# Reviewing an antibody Fv against a DUF2203 protein

The Fv covers a mixed surface on a DUF2203 family protein from Acidimicrobiales: a partly hydrophobic helix face, strands with exposed backbone and basic side chains, and a glycine-rich loop containing a proline.

Target sequence: MDSIGDIENVGMIEARHAKVTSTDKTTNLDVPVTGDLTLDEMEAVLLDSAIELGLYFSRITVLGTKQYPGNRHWHLKQGPGQRGCLDVTYWPAGPLMWISMRNYEPAWVHAYGSRLGSELKRRFA

Starting design: VH: QVQLVQSGAEVKKPGASVKVSCKASGYTDTYYNINWVRQAPGQGLEWIGVIYYVYGQIWLDQKFKDRVTITVDKSTSTAYMELSSLRSEDTAVYYCARGDQIQGSLRYWGQGTLVTVSS VL: EIVLTQSPATLSLSPGERATLSCRASESVDDRDDKLLNWFQQKPGQPPKLLIHAADNLQSGVPSRFSGSGSGTDFTLTISSLEPEDFAVYFCQQWDDFVTTFGGGTKVEIK

Modelled complex:
Amino acid sequence: MDSIGDIENVGMIEARHAKVTSTDKTTNLDVPVTGDLTLDEMEAVLLDSAIELGLYFSRITVLGTKQYPGNRHWHLKQGPGQRGCLDVTYWPAGPLMWISMRNYEPAWVHAYGSRLGSELKRRFA
Amino acid sequence: QVQLVQSGAEVKKPGASVKVSCKASGYTDTYYNINWVRQAPGQGLEWIGVIYYVYGQIWLDQKFKDRVTITVDKSTSTAYMELSSLRSEDTAVYYCARGDQIQGSLRYWGQGTLVTVSS
Amino acid sequence: EIVLTQSPATLSLSPGERATLSCRASESVDDRDDKLLNWFQQKPGQPPKLLIHAADNLQSGVPSRFSGSGSGTDFTLTISSLEPEDFAVYFCQQWDDFVTTFGGGTKVEIK
């Protein structure tokens, strides 16, 4: 967990430790998806868009929360040795898709998150 | 069931090249990566490099950068690793291994290809 | 480049004993909540076999006597009670999502 936990689902950790404790914030960028794409179909769309930006899947997994059963979650990076990671989640039951960017991540994460969001929005417009 | 089947053992002279093949079968995954790892007799595992099938992207260990070429033939689901300018210390069993995309793990391994370099 | 140092190089034990194998990384292999360290078993004439992924996740079909623990730079593989088939070489492996390195191995041999 990157943030001080809150009592709700995310939790808030007050007084965690003196020097590096800060409230973690995540910027979520919603992607207005249309249609009823399967996880595999969306992954193919996402991969095609990511490659155009020089991003590669570093991990394919599932969000641990009970809120989005049946989701798929991707980590995207530019290559070996680069700090930072861009997160994308698709939940077909919504459908919902969003890009997550933590506030402590390097500037490239936020810049490429915005560009990826724009590219995906174009594909679903 | 995922299977990686490698080409047979090779005996080479110093200065020659060897090309090892790794044919993948038994899965419907839309993308995958193939890693190459070698093990000299009685020694540990040494990573050589990886090719990501969908991206065509290759990363190599610096030690091998100038002597290794990794390719994929998509039509046959076969990866290849070619090592040039062979030396006696290149004598090893060469493995291909597939990473589990979700975990980044080397879950599936070929049976190994013994390459012997002797004069 | 992350260097993985395994200790001991050789562990001489009898069946039924507990084996504890160490893997130390030159820098943290943690990535958020993930620990990018795996454990492999290798028997003579065979390719390596994945036992544990992400430090503590036991692979399907691997006996429960195997367990992994650790975070950051210090990781441990434990075999609670050695069986005859457990005498083998064990490797740790780190990846940064694209590239990988291996430890030098620990040979678990019969006393």
């Amino acid at each position: 967990m990157d943030s001080i936990g809150d009592i709700e689902n995310v939790g808030m950790i007050e007084a965690r430790h003196a020097k590096v404790t800060s409230t973690d914030k995540t910027t979520n960028l919603d992607v207005p998806v249309t249609g009823d794409l399967t996880l595999d179909e969306m992954e193919a769309v996402l991969l095609d868009s990511a490659i155009e930006l020089g991003l590669y899947f570093s991990r394919i997994t599932v969000l641990g929360t009970k809120q989005y059963p049946g989701n798929r979650h991707w980590h995207l990076k530019q290559g070996p040795g680069q700090r930072g990671c861009l997160d994308v989640t698709y939940w077909p039951a919504g459908p919902l898709m969003w890009i997550s960017m933590r506030n402590y991540e390097p500037a490239w994460v936020h810049a490429y998150g915005s560009r990826l969001g724009s590219e995906l929005k174009r594909r679903f417009a | 069931q995922v299977q990686l089947v490698q080409s047979g053992a090779e005996v080479k002279k110093p200065g020659a090249s060897v090309k090892v093949s790794c044919k993948a079968s038994g899965y419907t995954d839309t993308y995958y990566n193939i890693n190459w790892v070698r093990q000299a007799p009685g020694q540990g595992l040494e990573w050589i490099g990886v090719i990501y099938y969908v991206y065509g992207q290759i990363w190599l260990d610096q030690k091998f950068k100038d002597r290794v070429t990794i390719t994929v033939d998509k039509s046959t689901s076969t990866a290849y690793m070619e090592l040039s300018s062979l030396r006696s210390e290149d004598t090893a069993v060469y493995y291909c291994a597939r990473g589990d995309q979700i975990q980044g793990s080397l879950r599936y391994w070929g049976q190994g290809t013994l390459v012997t370099v002797s004069s | 480049e992350i260097v993985l140092t395994q200790s001991p190089a050789t562990l001489s034990l009898s069946p039924g004993e507990r084996a504890t194998l160490s893997c130390r990384a030159s820098e943290s292999v943690d990535d958020r909540d993930d620990k990018l360290l795996n454990w492999f078993q290798q028997k003579p004439g065979q390719p390596p076999k994945l036992l544990i992924h992400a430090a503590d996740n036991l692979q399907s079909g691997v006996p429960s006597r195997f367990s992994g623990s650790g975070s950051g730079t210090d990781f441990t593989l434990t075999i609670s009670s050695l069986e005859p088939e457990d005498f083998a070489v064990y490797f740790c492996q780190q990846w940064d999502d694209f590239v990988t390195t291996f430890g030098g191995g620990t040979k678990v041999e019969i006393k």

All structures and changes in binding described here are predictions, not measurements. Numbering is sequential along each chain. Binder residues are marked VH or VL, and unmarked residues belong to the target. Each step mutates the current lead, the best design so far, and is compared with it.

## Step 1: VH Q103T

VH Q103T is predicted to boost binding and becomes the current lead. Neither side chain at this CDR-H3 position steadily touches the target. Elsewhere, VH Gln101 gains a backbone-to-backbone hydrogen bond with Ile60, VH Tyr31 meets Leu47 and VH Trp59 meets Gly79, although VL Arg32 loses its bond to the Cys85 backbone. The benefit is probably indirect, through loop shape.

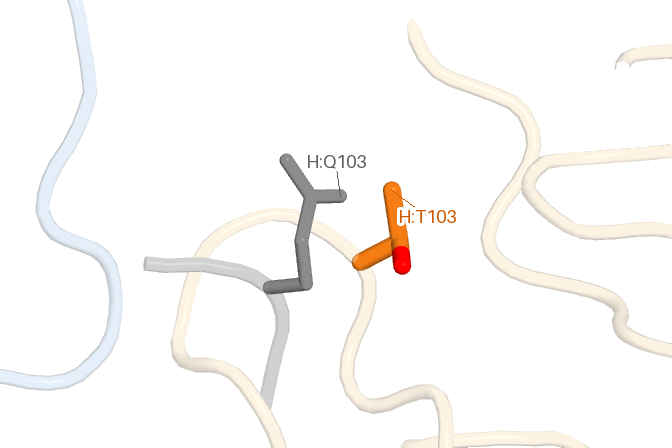
VH Q103T has the old side chain in gray and the new in orange, with no target residue (blue in close-ups) near enough to draw. In every panel, a dashed line is a polar contact in that particular model; only those that persist from model to model count as bonds in the text.

## Step 2: VL V99Y

VL V99Y comes out behind in the prediction. Tyrosine rests on Pro80 as valine does, but its CDR-L3 neighbours VL Trp95 and VL Phe98 lose touch with Ser58 and Phe57, respectively. The larger ring may displace the loop.

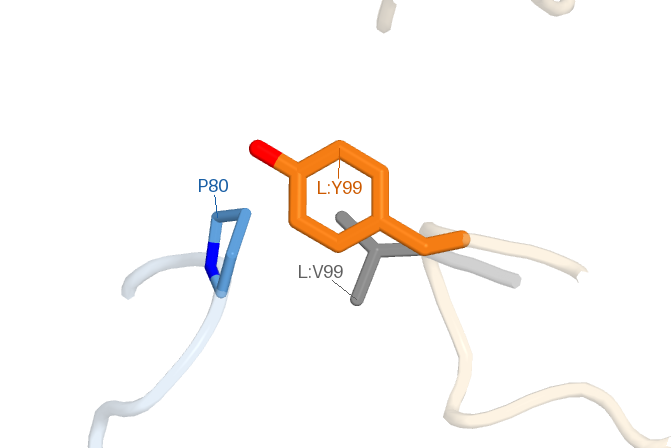
VL V99Y beside target Pro80.

## Step 3: VL D33W

VL D33W is expected to reduce affinity. This CDR-L1 position exchanges a hydrogen bond to the Met1 backbone for packing against His73. The aromatic contact apparently does not repay the loss of the bond or the negative charge.

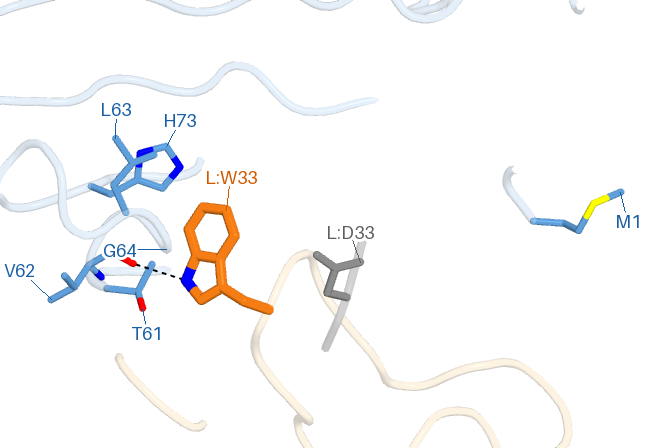
VL D33W with target Met1, His73 and Thr61 to Gly64.

## Step 4: VH Y31W

VH Y31W leaves predicted binding about the same and is not kept. The CDR-H1 tyrosine lies against Glu43 and Leu47 on the helix. Tryptophan retains both, hydrogen-bonds to Glu43 and reaches Phe57 and Ile60. The contacts do not explain why this brings no gain.

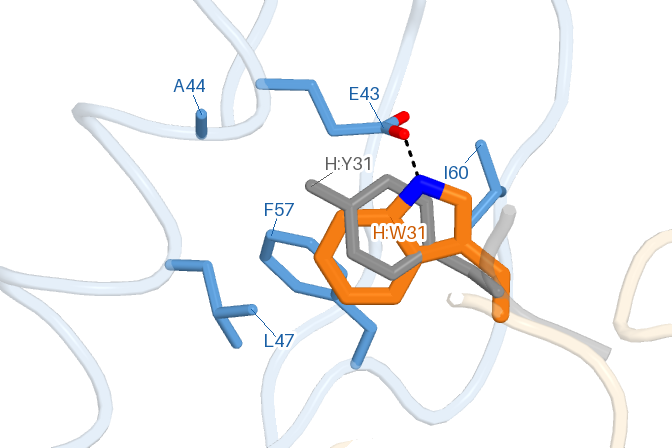
VH Y31W among target Glu43, Leu47, Phe57 and Ile60.

## Step 5: VL V99F

VL V99F is a poorer predicted binder. Contact with Pro80 persists, but VL Phe98 loses Tyr56 and Phe57, and VH Trp59 loses Gly79. With both aromatics unfavorable here, bulk is a likelier cause than the tyrosine hydroxyl.

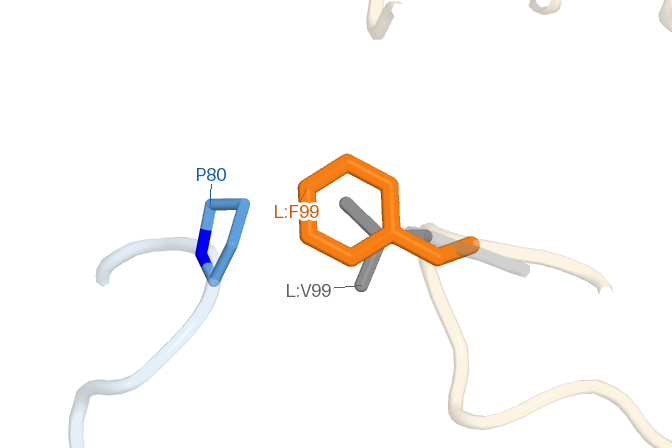
VL V99F beside target Pro80.

## Step 6: VL F98L

VL F98L is predicted to bind more weakly. The phenylalanine spans Tyr56, Phe57, Ser58, Lys77, Gly79 and Pro80, linking the strands to the loop. Leucine no longer reaches Phe57 or Lys77, and VH Gln101 loses hydrogen bonds to the target backbone. Hydrophobicity alone seems insufficient to replace the ring.

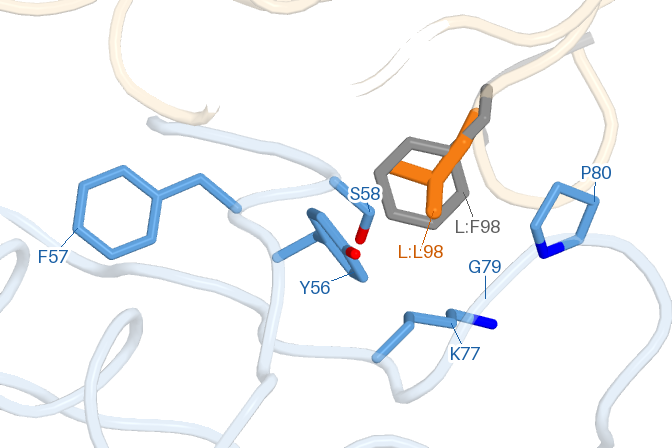
VL F98L with target Tyr56 to Ser58, Lys77, Gly79 and Pro80.

## Step 7: VH W59I

VH W59I is predicted to diminish binding sharply. The CDR-H2 tryptophan sits against Tyr56, Gly79 and Pro80, a surface that a short branched side chain probably cannot cover. The variant cannot be placed reliably on the target, so its contacts are unknown.

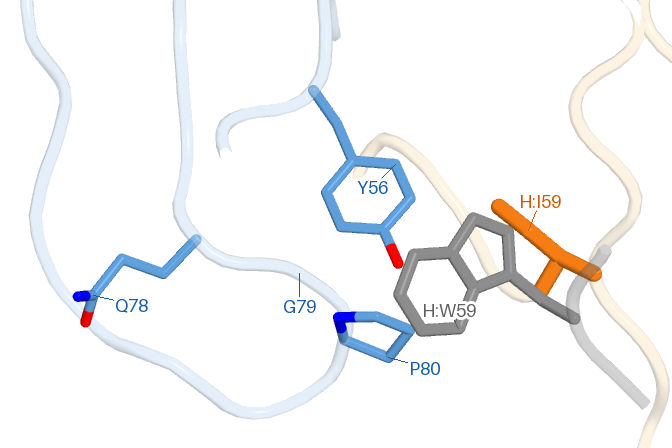
VH W59I near target Tyr56 and Gln78 to Pro80.

## Step 8: VL D34Q

With VL D34Q, the design falls behind in the prediction. Glutamine still touches Arg59 but cannot form the aspartate's salt bridge. New hydrogen bonds elsewhere in VL do not compensate, suggesting that the charge matters at this CDR-L1 position.

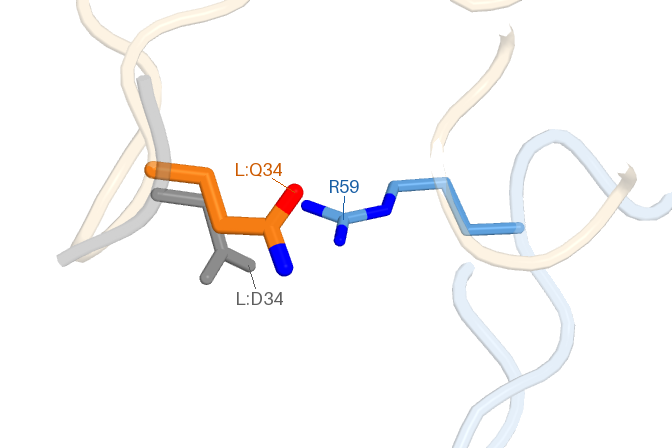
VL D34Q beside target Arg59.

## Step 9: VL F98A

VL F98A is a far poorer predicted binder. Alanine removes the ring that lies between the Tyr56 strand and the Pro80 loop, and no dependable bound arrangement emerges. Lost packing, perhaps with a change in loop shape, is a plausible cause.

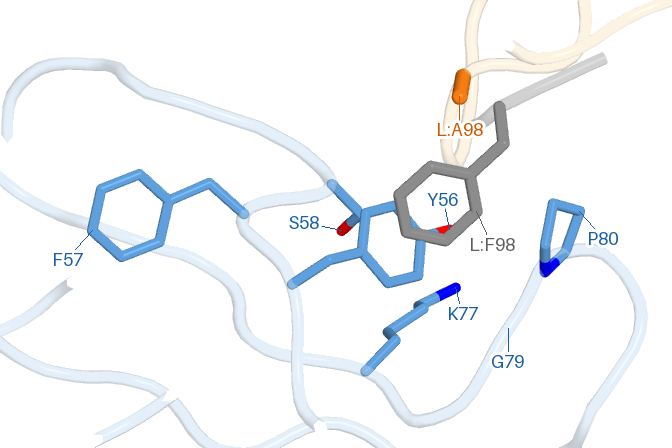
VL F98A with target Tyr56 to Ser58, Lys77, Gly79 and Pro80.

## Step 10: VH Q101L

VH Q101L comes out about level in the prediction, and the current lead keeps glutamine. Leucine gives up side-chain hydrogen bonds to the Phe57 and Ser58 backbone and instead lies along Ser58, Arg59 and Ile60. Backbone pairing with Ile60 survives, and the added packing may offset the lost bonds.

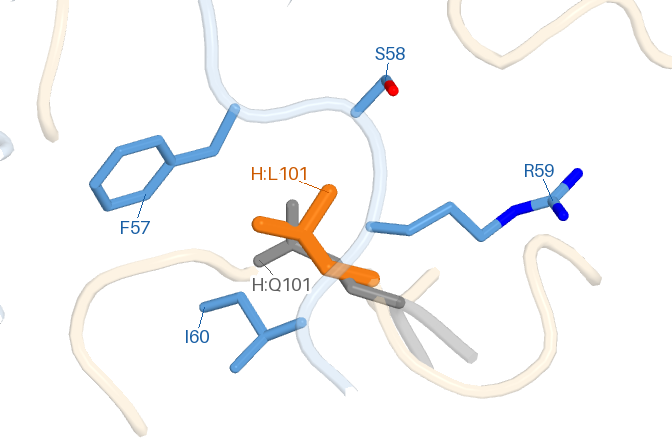
VH Q101L along target Phe57 to Ile60.

## Step 11: VL D96Y

VL D96Y is expected to enhance affinity and joins VH Q103T in the current lead. The CDR-L3 aspartate has no steady partner, whereas tyrosine lies against Arg83 and hydrogen-bonds through its own backbone to Lys77. Aromatic rings suit the flat, charged end of arginine, which may explain the gain. CDR-H3 contacts also shift: VH Ile102 meets Phe57 and Ile60, while VH Gln101 loses its hydrogen bonds to them.

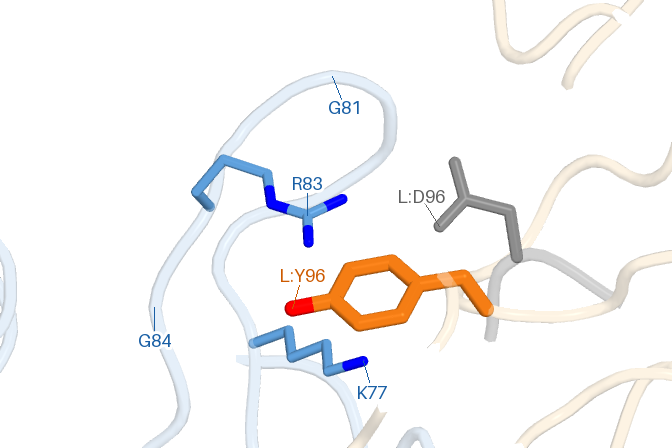
VL D96Y among target Lys77, Gly81, Arg83 and Gly84.

## Step 12: VL F98P

Predicted binding is essentially unchanged by VL F98P, which is not carried forward. Proline keeps Tyr56, Gly79 and Pro80 but drops Phe57, Ser58 and Lys77, and VH Gln57 loses Tyr56. These losses do not explain the tolerance. Proline's rigidity may compensate in a way that leucine and alanine cannot.

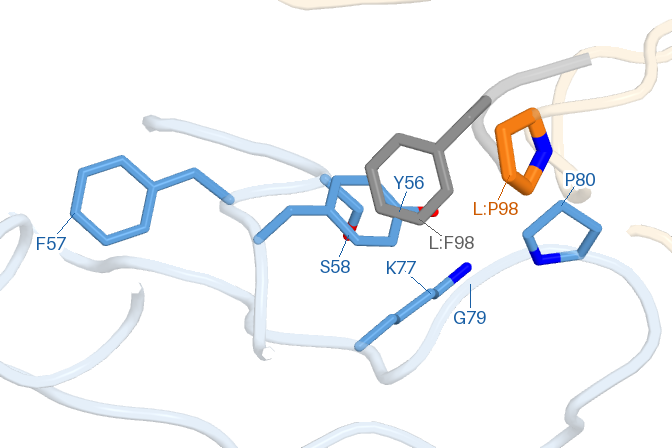
VL F98P with target Tyr56 to Ser58, Lys77, Gly79 and Pro80.

## Step 13: VH W59I

Repeated with VL D96Y present, VH W59I again comes out far behind in the prediction. Tryptophan here covers Tyr56 and Pro80, and the isoleucine variant has no trustworthy placement. The broad indole appears important in both backgrounds.

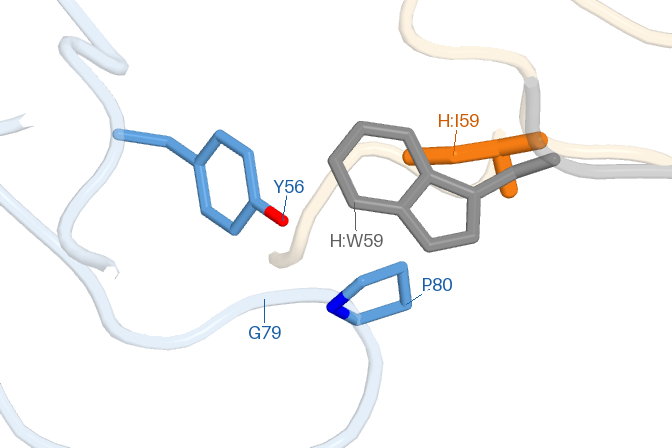
VH W59I, laid onto the earlier design's pose, near target Tyr56, Gly79 and Pro80.

## Step 14: VL D31H

VL D31H is predicted to diminish binding. Histidine preserves the aspartate's hydrogen bond to His75 and adds packing against His75 and Cys85, but the salt bridge to Lys77 disappears. Nearby, VL Glu27 and VL Ser28 release Arg83. Charge pairing again seems more useful to CDR-L1 than extra packing.

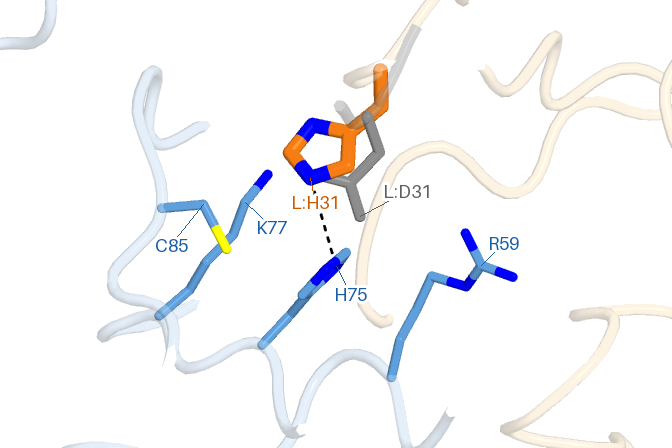
VL D31H among target Arg59, His75, Lys77 and Cys85.

## Step 15: VL D97R

VL D97R is expected to reduce affinity greatly. The aspartate hydrogen-bonds to the Gly81 backbone, and in the starting design it pairs with Arg59 and Lys77. A long, positive side chain probably meets repulsion or crowding here, though the modelled complex is too uncertain to show which.

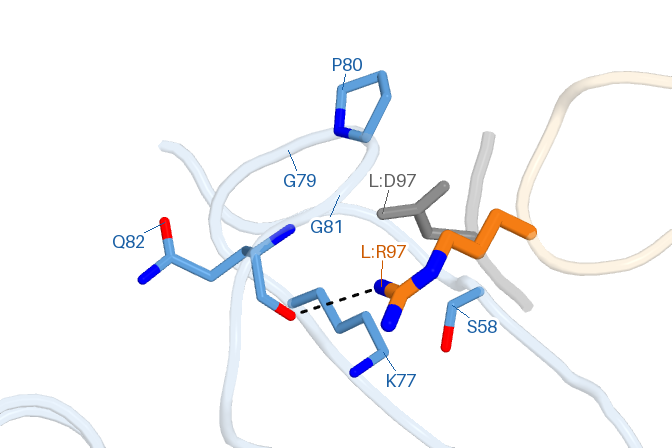
VL D97R with target Ser58, Lys77 and Gly79 to Gln82.

## Step 16: VH G99R

VH G99R is predicted to bind more tightly and is added to the current lead. Glycine makes no steady contact, while arginine reaches from CDR-H3 to hydrogen-bond with the Ser58 backbone. VH Gln101 regains backbone pairing with Ile60, and VH Ile102 trades its packing for a bond from its backbone to Arg59. A firmer hold on this strand seems to outweigh changes at VL Asp31, which loses its bond to His75 and sits near the like-charged Glu105.

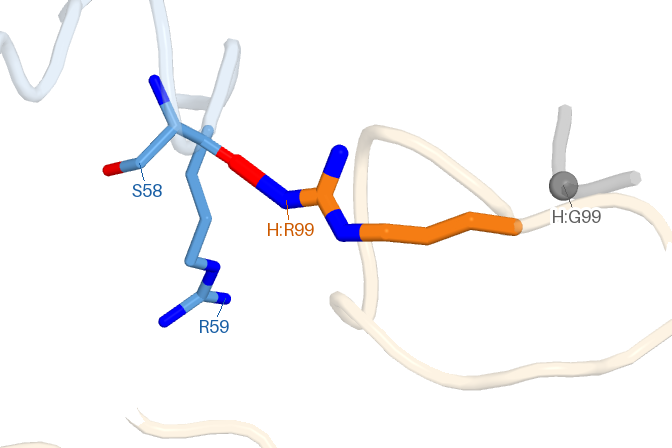
VH G99R beside target Ser58 and Arg59.

## Step 17: VL F98P

Repeated with VH G99R present, VL F98P is predicted to bind far more weakly. Proline again keeps only Tyr56, Gly79 and Pro80. This time VH Tyr31 also loses its Glu43 hydrogen bond and Phe57 contact, although other VH residues gain contacts. These shifts do not fully explain the large drop, but tolerance of proline evidently depends on the background.

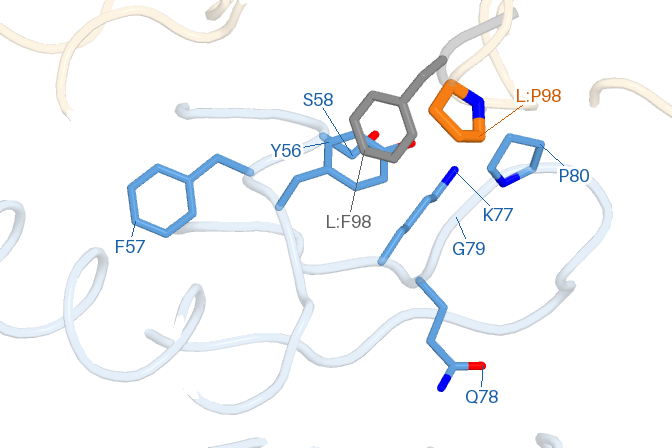
VL F98P with target Tyr56 to Ser58 and Lys77 to Pro80.

## The design with VH Q103T, VL D96Y and VH G99R

The best design overall comes from step 16. It carries these three mutations and is a far better predicted binder than the start, with a confidently modelled interface.

Final design: VH: QVQLVQSGAEVKKPGASVKVSCKASGYTDTYYNINWVRQAPGQGLEWIGVIYYVYGQIWLDQKFKDRVTITVDKSTSTAYMELSSLRSEDTAVYYCARRDQITGSLRYWGQGTLVTVSS VL: EIVLTQSPATLSLSPGERATLSCRASESVDDRDDKLLNWFQQKPGQPPKLLIHAADNLQSGVPSRFSGSGSGTDFTLTISSLEPEDFAVYFCQQWYDFVTTFGGGTKVEIK

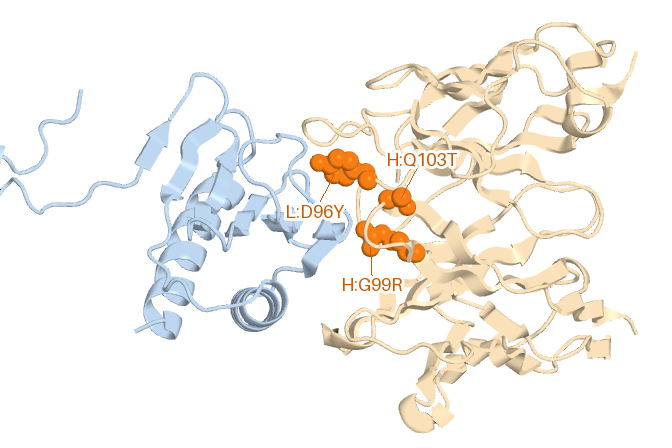
The whole final complex has the target in pale blue, the binder in pale orange and the side chains that differ from the start as orange spheres.

## What this target wants from a binder

The predictions favor aromatic cover for the helix face and the patch between Tyr56 and Pro80. VH Tyr31 and VH Tyr55 lie over Leu47 and its neighbours, while VH Trp59 and VL Phe98 bridge strand and loop, with compact VL Val99 alongside.

Along Ser58 to Ile60, they favor hydrogen bonds from CDR-H3, with arginine at VH 99 and threonine in an apparently supporting role at VH 103. Either glutamine or leucine serves at VH 101. The target's basic residues are best matched by acids, with VL Asp31 facing Lys77 and VL Asp34 facing Arg59, and by the ring of VL Tyr96 against Arg83.

The predictions disfavor replacing the aspartates at VL 31, 33 and 34, reversing the charge at VL 97, placing aromatics at VL 99, and shrinking VH Trp59 or VL Phe98, even though one background tolerates proline at the latter. Every predicted gain comes from a position that lacks a steady target contact beforehand, so the favored approach is to preserve the aromatic core and its charge pairs while varying the unengaged positions around them.